# Editing an antibody Fv against Cas9

The target is a sequence from Mycoplasmatota Cas9, a CRISPR-associated endonuclease, and may represent a single domain.

Target: MEISKEFAIRFWEAIYGREELVFDCFGTQIYKEDYGNTTLKRQTAKGESSYYGWTIDHILPISKGGDNSLNNLKVMHWLNNKEKSDKTSFIIDDVEYEVYKCKMGIDGYRGYGIQEKNTKKRVDWKARLKKHF

Starting antibody Fv: VH: EVQLQESGPSLVKPSQTLSLTCSVTGDSITSDSWSWIRKFPGNKLEYMGYITSSGSTYYHPSLKSRISITRDTSKNQYYLQLNSVTTEDTATYYCARDFFDYWGQGTSVTVSS VL: DIVLTQSPATLSVTPGDSVSLSCRASQSVYFFLHWYQQKSHESPRLLIKYVSYLESGIPSRFSGSGSGTDFTLSINSVETEDFGMYFCQQWFDKPLTFGGGTKLEIK

Co-folded model of the target and the binder:
């Protein structure tokens, strides 16, 4: 499935509600309207310039057997997604991460997650989670 | 525990403005988005609109010319105003936290002469 | 607007029966589909979000399935407290829309 902007915006809203500026799962700020934008810089409140563009990431890459289910999709800053690429092990801000398969819950298979490779600490979403399943 | 409570008149005359209040406890209205939904006789539900944590609004296109959603953050309340009502606006009105995980009890409003 | 068509309009059952309620969308809503229960004189209650994810506190006899345009709410072994209205709702395209409802009533 090609990820459309319409789908991506609705997925953002499922995760973050109506918020316009949030953190992705690695703590990098992203701006809702900057979906797919890799060239626009904006000033932070501190006066620094940064990119806020984001995309939809397949936690387990399609090339490695991942699917388009809700449980395999994450909102991610485009630079973090570029570093993850189609890999199941990758480094962001000098921390090594890996993809893992989530344990089946009461509602069945829950999908995939990302954890720190050495500590097995799971990457928690930093957005408001009340709209997240 | 988040709780929502609708209040306002149960009877409004045609051509007047319907004004409802939603009082919220257990959460700050600036930390989420808040919606109005109504249920017509015959069990038909209609999403009316929302107000965001920053105060921006969205309105159903069929209501856009006569609806207003506002808030008072110091009272932790948000409001519905619906202008130029007709008997077709007779419904039970609900406030709800956005994505509808918490609902108020509902308030029945009749538009009649 | 995306139209959600629920069927049947009314479903009469005996407690202990297992039932399925249908919701059909006029265009794909992917997995942005939710189910609500509304009992007499009560507010709607979120049952299932994103097709198949039970809301906290909802009994495991409820389940949801489907994708795209065709969705099903299933109740395994209906209990007396389950009678009431059931609505599906799409959250993919504005305006957000609800189905017309299925009334689950005692036979």
């Amino acid at each position: 499935m090609e990820i459309s902007k319409e789908f991506a915006i609705r997925f953002w809203e499922a995760i973050y509600g109506r918020e316009e500026l949030v953190f992705d799962c690695f703590g990098t700020q992203i701006y809702k309207e900057d979906y797919g934008n890799t060239t626009l810089k904006r000033q932070t409140a501190k006066g620094e310039s940064s990119y806020y563009g984001w995309t939809i990431d397949h936690i387990l890459p399609i090339s490695k057997g991942g699917d388009n289910s809700l449980n395999n999709l994450k909102v991610m800053h485009w630079l973090n997604n570029k570093e993850k690429s189609d890999k199941t092990s990758f480094i962001i801000d000098d921390v090594e991460y890996e993809v893992y398969k989530c344990k089946m819950g009461i509602d069945g298979y829950r999908g995939y997650g990302i954890q720190e490779k050495n500590t097995k600490k799971r990457v928690d979403w930093k957005a408001r989670l009340k709209k997240h399943f | 525990e988040v709780q929502l409570q609708e209040s306002g008149p149960s009877l409004v005359k045609p051509s007047q403005t319907l004004s409802l209040t939603c009082s919220v406890t257990g959460d700050s209205i600036t930390s989420d988005s808040w919606s109005w939904i109504r249920k017509f006789p015959g069990n038909k539900l209609e999403y009316m609109g929302y107000i965001t944590s920053s105060g921006s609004t969205y309105y159903h296109p069929s209501l856009k010319s006569r609806i207003s959603i506002t808030r008072d953050t110091s009272k932790n309340q948000y409001y519905l105003q619906l202008n130029s009502v007709t008997t077709e606006d007779t419904a039970t009105y609900y406030c709800a936290r956005d994505f509808f995980d918490y609902w108020g009890q509902g308030t029945s409003v009749t538009v009649s002469s | 607007d995306i139209v959600l068509t629920q069927s049947p309009a009314t479903l009469s059952v005996t407690p202990g029966d297992s039932v399925s309620l249908s919701c059909r969308a006029s265009q794909s809503v992917y997995f942005f589909l939710h189910w609500y229960q509304q009992k007499s004189h009560e507010s709607p209650r979120l049952l299932i979000k994103y097709v198949s994810y039970l809301e906290s506190g909802i009994p495991s006899r409820f389940s949801g399935s489907g994708s795209g345009t065709d969705f099903t709410l299933s109740i395994n072994s209906v209990e007396t407290e389950d009678f009431g209205m059931y609505f599906c709702q799409q959250w993919f395209d504005k305006p957000l829309t609800f189905g017309g409802g299925t009334k689950l009533e005692i036979k």

Numbering is sequential along each chain. The site combines the target's helical Glu6, Phe7, Arg10, Phe11 and Ala14 with loop residues including Arg18, Glu19 and Leu70. Light-chain aromatics face the helix and Leu70, while both chains meet Arg18. All structures and binding outcomes here are computed, not measured.

## 1. Light-chain K94E

Light-chain Lys94, in CDR-L3, sits near the target's likewise positive Arg18. Set against the starting design, the K94E variant has better predicted binding and becomes the baseline. Glu94 forms salt bridges with target Arg10 and Arg18, so the gain probably comes from turning repulsion into attraction.

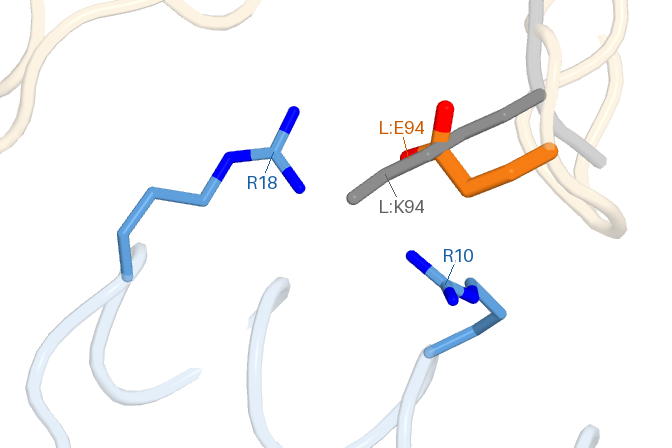
Light-chain K94E beside Arg10 and Arg18, with the old side chain gray, the new one orange and target residues blue. In every panel, a dashed line is a polar contact in that particular model; the description keeps to bonds found in a majority of the models.

## 2. Light-chain Y30R

Light-chain Tyr30, in CDR-L1, rests against target Met1 and Phe7. With Y30R, the modelled complex seems far more loosely bound, and the baseline stands. No reliable pose emerges; a flexible, charged side chain probably suits this hydrophobic patch poorly.

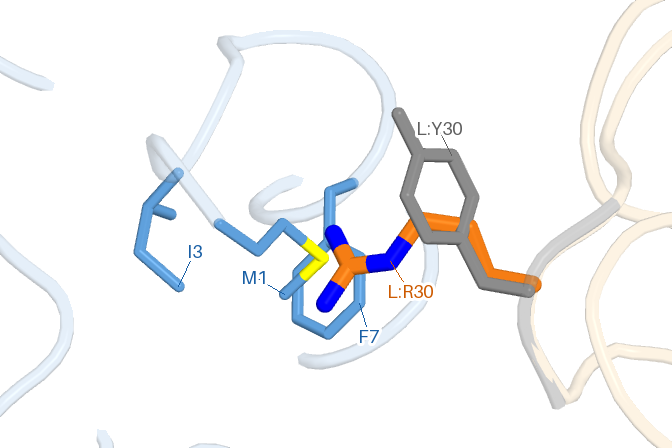
Light-chain Y30R, overlaid on the earlier pose, near target Met1, Ile3 and Phe7.

## 3. Light-chain S52N and D93S

Neither light-chain Ser52 (CDR-L2) nor Asp93 (CDR-L3) holds a steady target contact in the baseline. The predicted verdict is improved binding, and both edits carry forward. Ser93 hydrogen-bonds to target Glu6, while Asn52 makes no lasting contact. Replacing an acid near Glu6 with a hydroxyl plausibly helps, though neither edit is tested alone.

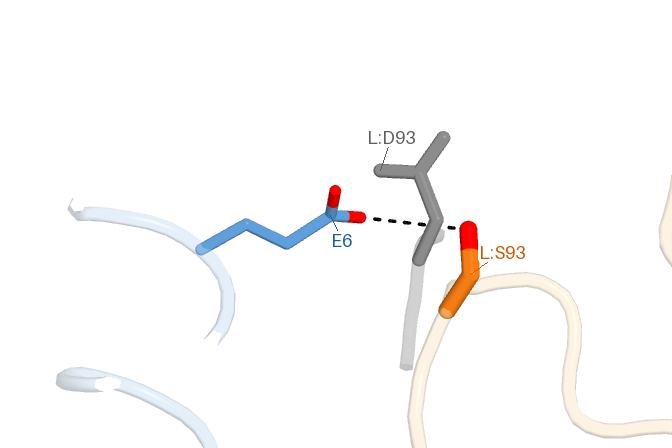
Light-chain D93S beside target Glu6.

## 4. Heavy-chain Y50E with light-chain Y30H and F92V

Heavy-chain Tyr50 lies against target Arg18 and hydrogen-bonds to it. Light-chain Tyr30 covers target Met1 and Phe7, and light-chain Phe92 meets Glu6 and Phe7. Predicted affinity falls sharply, so the baseline stays. The model cannot place this variant confidently. Lost aromatic packing is a likely cause, but no single edit can be blamed.

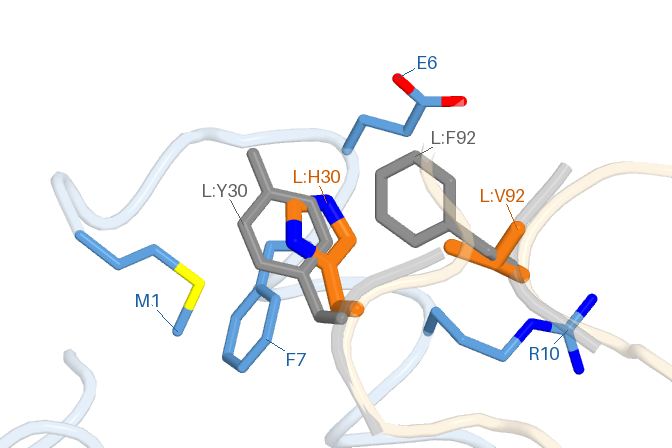
Light-chain F92V and Y30H near target Met1, Glu6, Phe7 and Arg10.

## 5. Light-chain F31V

Light-chain Phe31, in CDR-L1, nestles among target Phe7, Phe11, Ser69, Leu70 and Leu73. F31V is predicted to weaken binding and is dropped. Val31 reaches only Leu70, and light-chain Tyr30 loses target Met1. Valine is hydrophobic but apparently too small to span this patch.

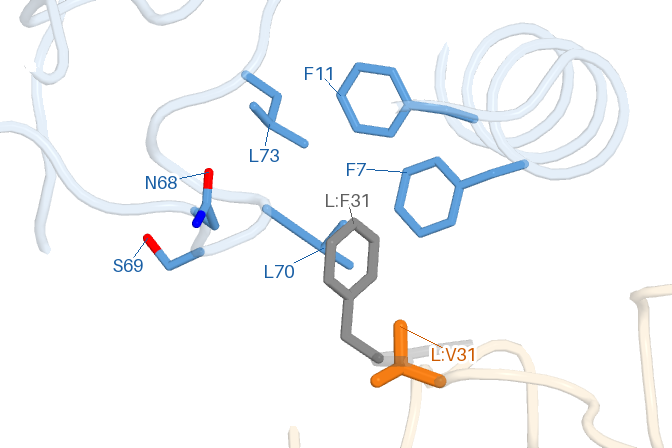
Light-chain F31V among target Phe7, Phe11, Leu70 and Leu73.

## 6. Heavy-chain S33G and D98Y with light-chain Y50V

Heavy-chain Ser33 grazes target Arg18, with which heavy-chain Asp98 forms a salt bridge. Light-chain Tyr50 contacts target Ala14, Leu70 and Phe133. Compared with the baseline, modelled binding is far inferior, and the edits are discarded. There is no dependable pose to inspect, but removing both a charge partner and a broad ring could explain the loss.

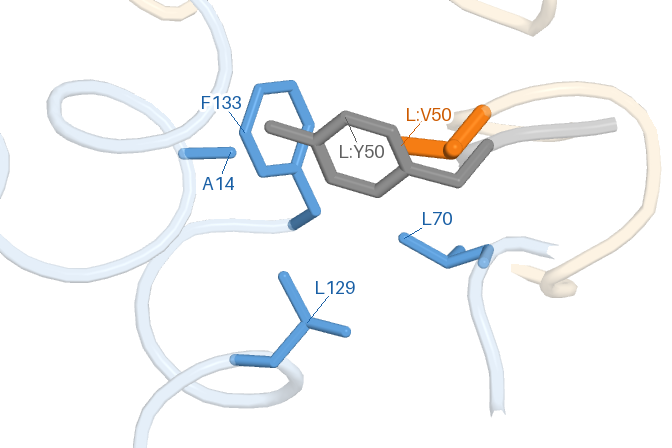
Light-chain Y50V near target Ala14, Leu70 and Phe133.

## 7. Light-chain Y30F, W91R and E94K

Light-chain Tyr30 touches target Met1 and Phe7, Trp91 leans on target Arg18, and Glu94 pairs with Arg10 and Arg18. With these edits, the predicted complex seems looser, and the baseline holds. Phe30 keeps the packing, but Arg91 and Lys94 put positive charge near Arg18, with Lys94 also near Arg10. Undoing the first candidate's charge reversal probably contributes.

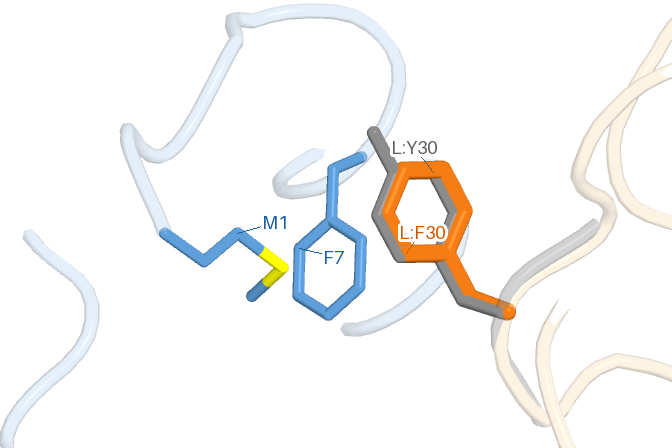
Light-chain Y30F beside target Met1 and Phe7.

## 8. Heavy-chain S56R with light-chain L54R and W91R

Heavy-chain Ser56, in CDR-H2, has no consistent target contact. Light-chain Leu54 brushes target Ile106, and light-chain Trp91 rests on target Arg18. The computed verdict is stronger binding, making this the new baseline.

Heavy-chain Arg56 forms a salt bridge with target Glu20 and a hydrogen bond to the Arg18 backbone. Light-chain Arg54 has no steady partner, and Arg91 sits near the like-charged Arg18. Arg56 offers the most visible explanation, but the edits arrive together and none can claim the gain.

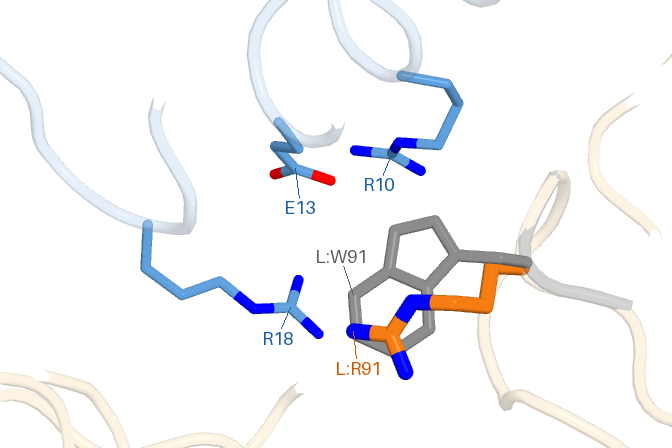
Light-chain W91R near target Arg10, Glu13 and Arg18.

## 9. Light-chain F92L and E94D

Light-chain Phe92 lies against target Glu6, Phe7 and Arg10, with a backbone hydrogen bond to Arg10. Light-chain Glu94 pairs with target Arg18. Predicted affinity goes down, and neither edit is kept. Leu92 retains the hydrogen bond but packs only against Glu6, while the shorter Asp94 pairs with Arg10 instead. Reduced reach at either position may be responsible.

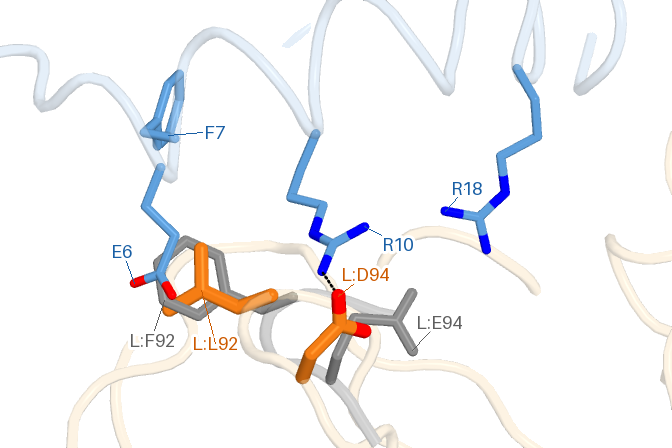
Light-chain F92L and E94D near target Glu6, Phe7, Arg10 and Arg18.

## 10. Light-chain F32R, R91T and F92Y

Light-chain Phe32 contacts target Phe7, Arg10 and Phe11, Arg91 lies near target Arg18, and Phe92 touches Glu6, Phe7 and Arg10. The combination is predicted to weaken binding greatly, leaving the baseline in place. No trustworthy pose results. An arginine at 32 would bring charge against hydrophobic rings and Arg10, a plausible but unisolated cause.

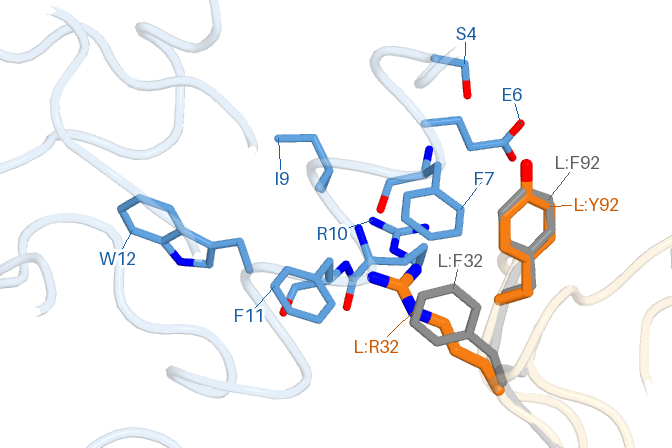
Light-chain F32R and F92Y, overlaid on the earlier pose, near target Glu6, Phe7, Arg10 and Phe11.

## 11. Light-chain Y30F and L96D

Light-chain Tyr30 covers target Met1 and Phe7, while Leu96 only skims target Arg18. Against the baseline, predicted binding is about the same, and the edits are not adopted. Phe30 preserves the packing. Asp96 still just skims Arg18, suggesting that an acid needs suitable geometry to help.

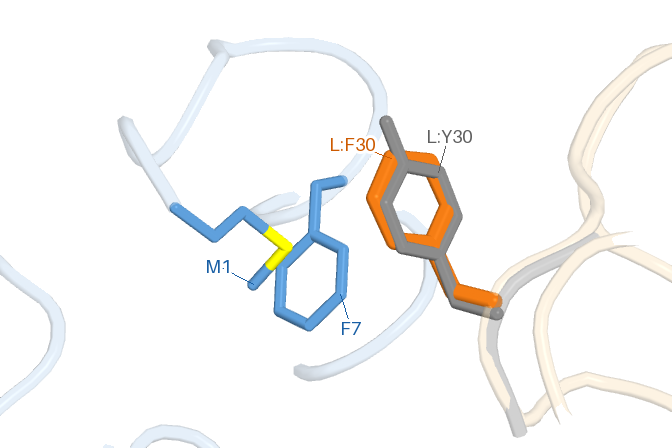
Light-chain Y30F next to target Met1 and Phe7.

## 12. Heavy-chain D32N with light-chain Y50R and Y53H

Heavy-chain Asp32 grazes target Lys131. In CDR-L2, light-chain Tyr50 meets target Ala14, Leu70 and Phe133, while Tyr53 meets Leu70, Tyr109 and Phe133 and hydrogen-bonds to Asn71. With these edits, the modelled complex seems less tightly bound, and the baseline remains.

Arg50 keeps only Leu70, His53 makes glancing contacts, and Asn32 brushes target Glu19. The pose shifts, and heavy-chain Asp98 loses its salt bridge to target Arg18. The tyrosines may help hold the whole Fv in position.

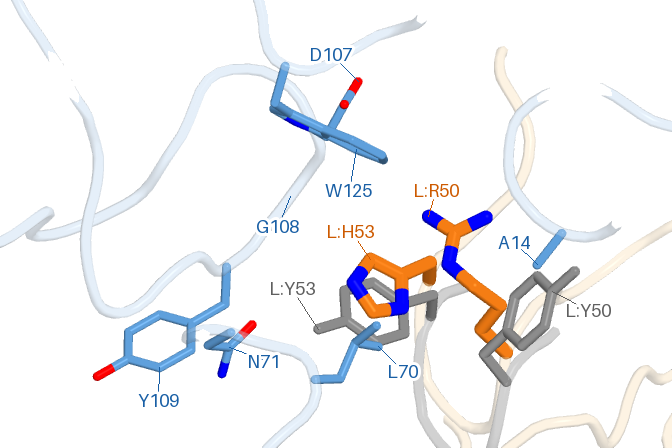
Light-chain Y53H and Y50R near target Ala14, Leu70, Asn71 and Tyr109.

## 13. Heavy-chain D98T

Heavy-chain Asp98, in CDR-H3, forms a salt bridge with target Arg18. The predicted verdict is much worse binding, so Asp98 stays. Thr98 finds no steady contact, and heavy-chain Ser33, Tyr50 and Thr52 all lose their packing against Arg18. Heavy-chain Asp32 picks up a salt bridge to Arg18 without rescuing the result. Asp98 probably holds that arginine where its neighbours can reach it.

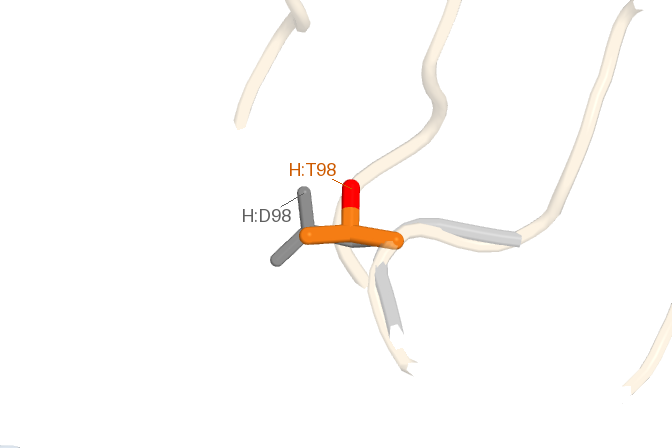
Heavy-chain D98T, with the old binder overlaid on the new pose and no target residue close enough to draw.

## 14. Heavy-chain R56S and F99S with light-chain Y30F

Heavy-chain Arg56 engages target Glu20 and the Arg18 backbone, heavy-chain Phe99 touches target His132, and light-chain Tyr30 contacts target Met1 and Phe7. Predicted affinity is roughly level, and the baseline is retained. Phe30 keeps its contacts, but neither serine makes a steady one. The contacts do not explain this tolerance, which casts doubt on Arg56 as the source of candidate 8's gain.

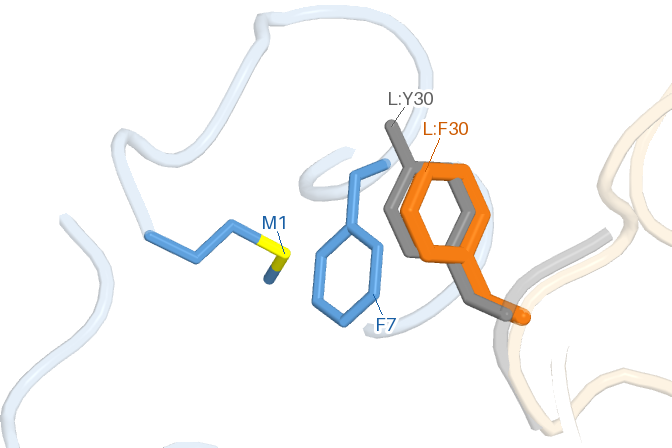
Light-chain Y30F alongside target Met1 and Phe7.

## 15. Light-chain Y30F

This edit removes only the hydroxyl of light-chain Tyr30, whose ring lies against target Met1 and Phe7. It is predicted to leave binding essentially unchanged, so Tyr30 stays. Phe30 makes the same contacts, suggesting that the hydroxyl is dispensable.

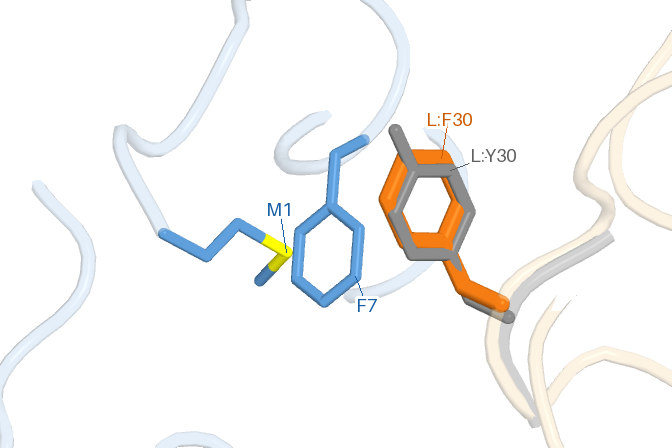
Light-chain Y30F with target Met1 and Phe7.

## The final design and what the target wants

The best design overall is candidate 8: VH: EVQLQESGPSLVKPSQTLSLTCSVTGDSITSDSWSWIRKFPGNKLEYMGYITSSGRTYYHPSLKSRISITRDTSKNQYYLQLNSVTTEDTATYYCARDFFDYWGQGTSVTVSS VL: DIVLTQSPATLSVTPGDSVSLSCRASQSVYFFLHWYQQKSHESPRLLIKYVNYRESGIPSRFSGSGSGTDFTLSINSVETEDFGMYFCQQRFSEPLTFGGGTKLEIK

It carries heavy-chain S56R and light-chain S52N, L54R, W91R, D93S and K94E. Its predicted binding is far better than the start's, with moderate confidence in the modelled interface.

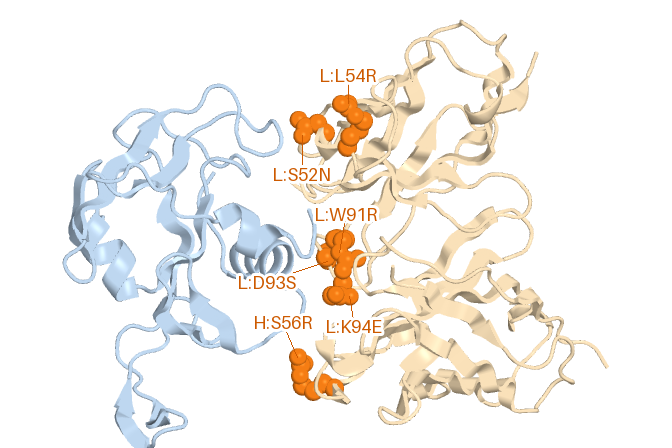
The final complex, with the target pale blue, the binder pale orange and side chains that differ from the start as orange spheres.

The predictions favor acids placed to reach target Arg18: aspartate at heavy-chain 98 and glutamate at light-chain 94. They also favor large rings over the hydrophobic surface around target Phe7, Phe11 and Leu70, with phenylalanine at light-chain 31 and either tyrosine or phenylalanine at light-chain 30.

Evidence from combined edits more tentatively supports keeping light-chain Phe32, Tyr50, Tyr53 and Phe92 and heavy-chain Tyr50. Light-chain Ser93 is compatible with target Glu6, while heavy-chain Arg56 and Phe99 appear negotiable.

The predictions argue against shrinking the light-chain rings on the hydrophobic surface, replacing them with arginine, removing heavy-chain Asp98 or putting lysine at light-chain 94. Charge preferences depend on position, however, since the best design tolerates light-chain Arg91 near target Arg18.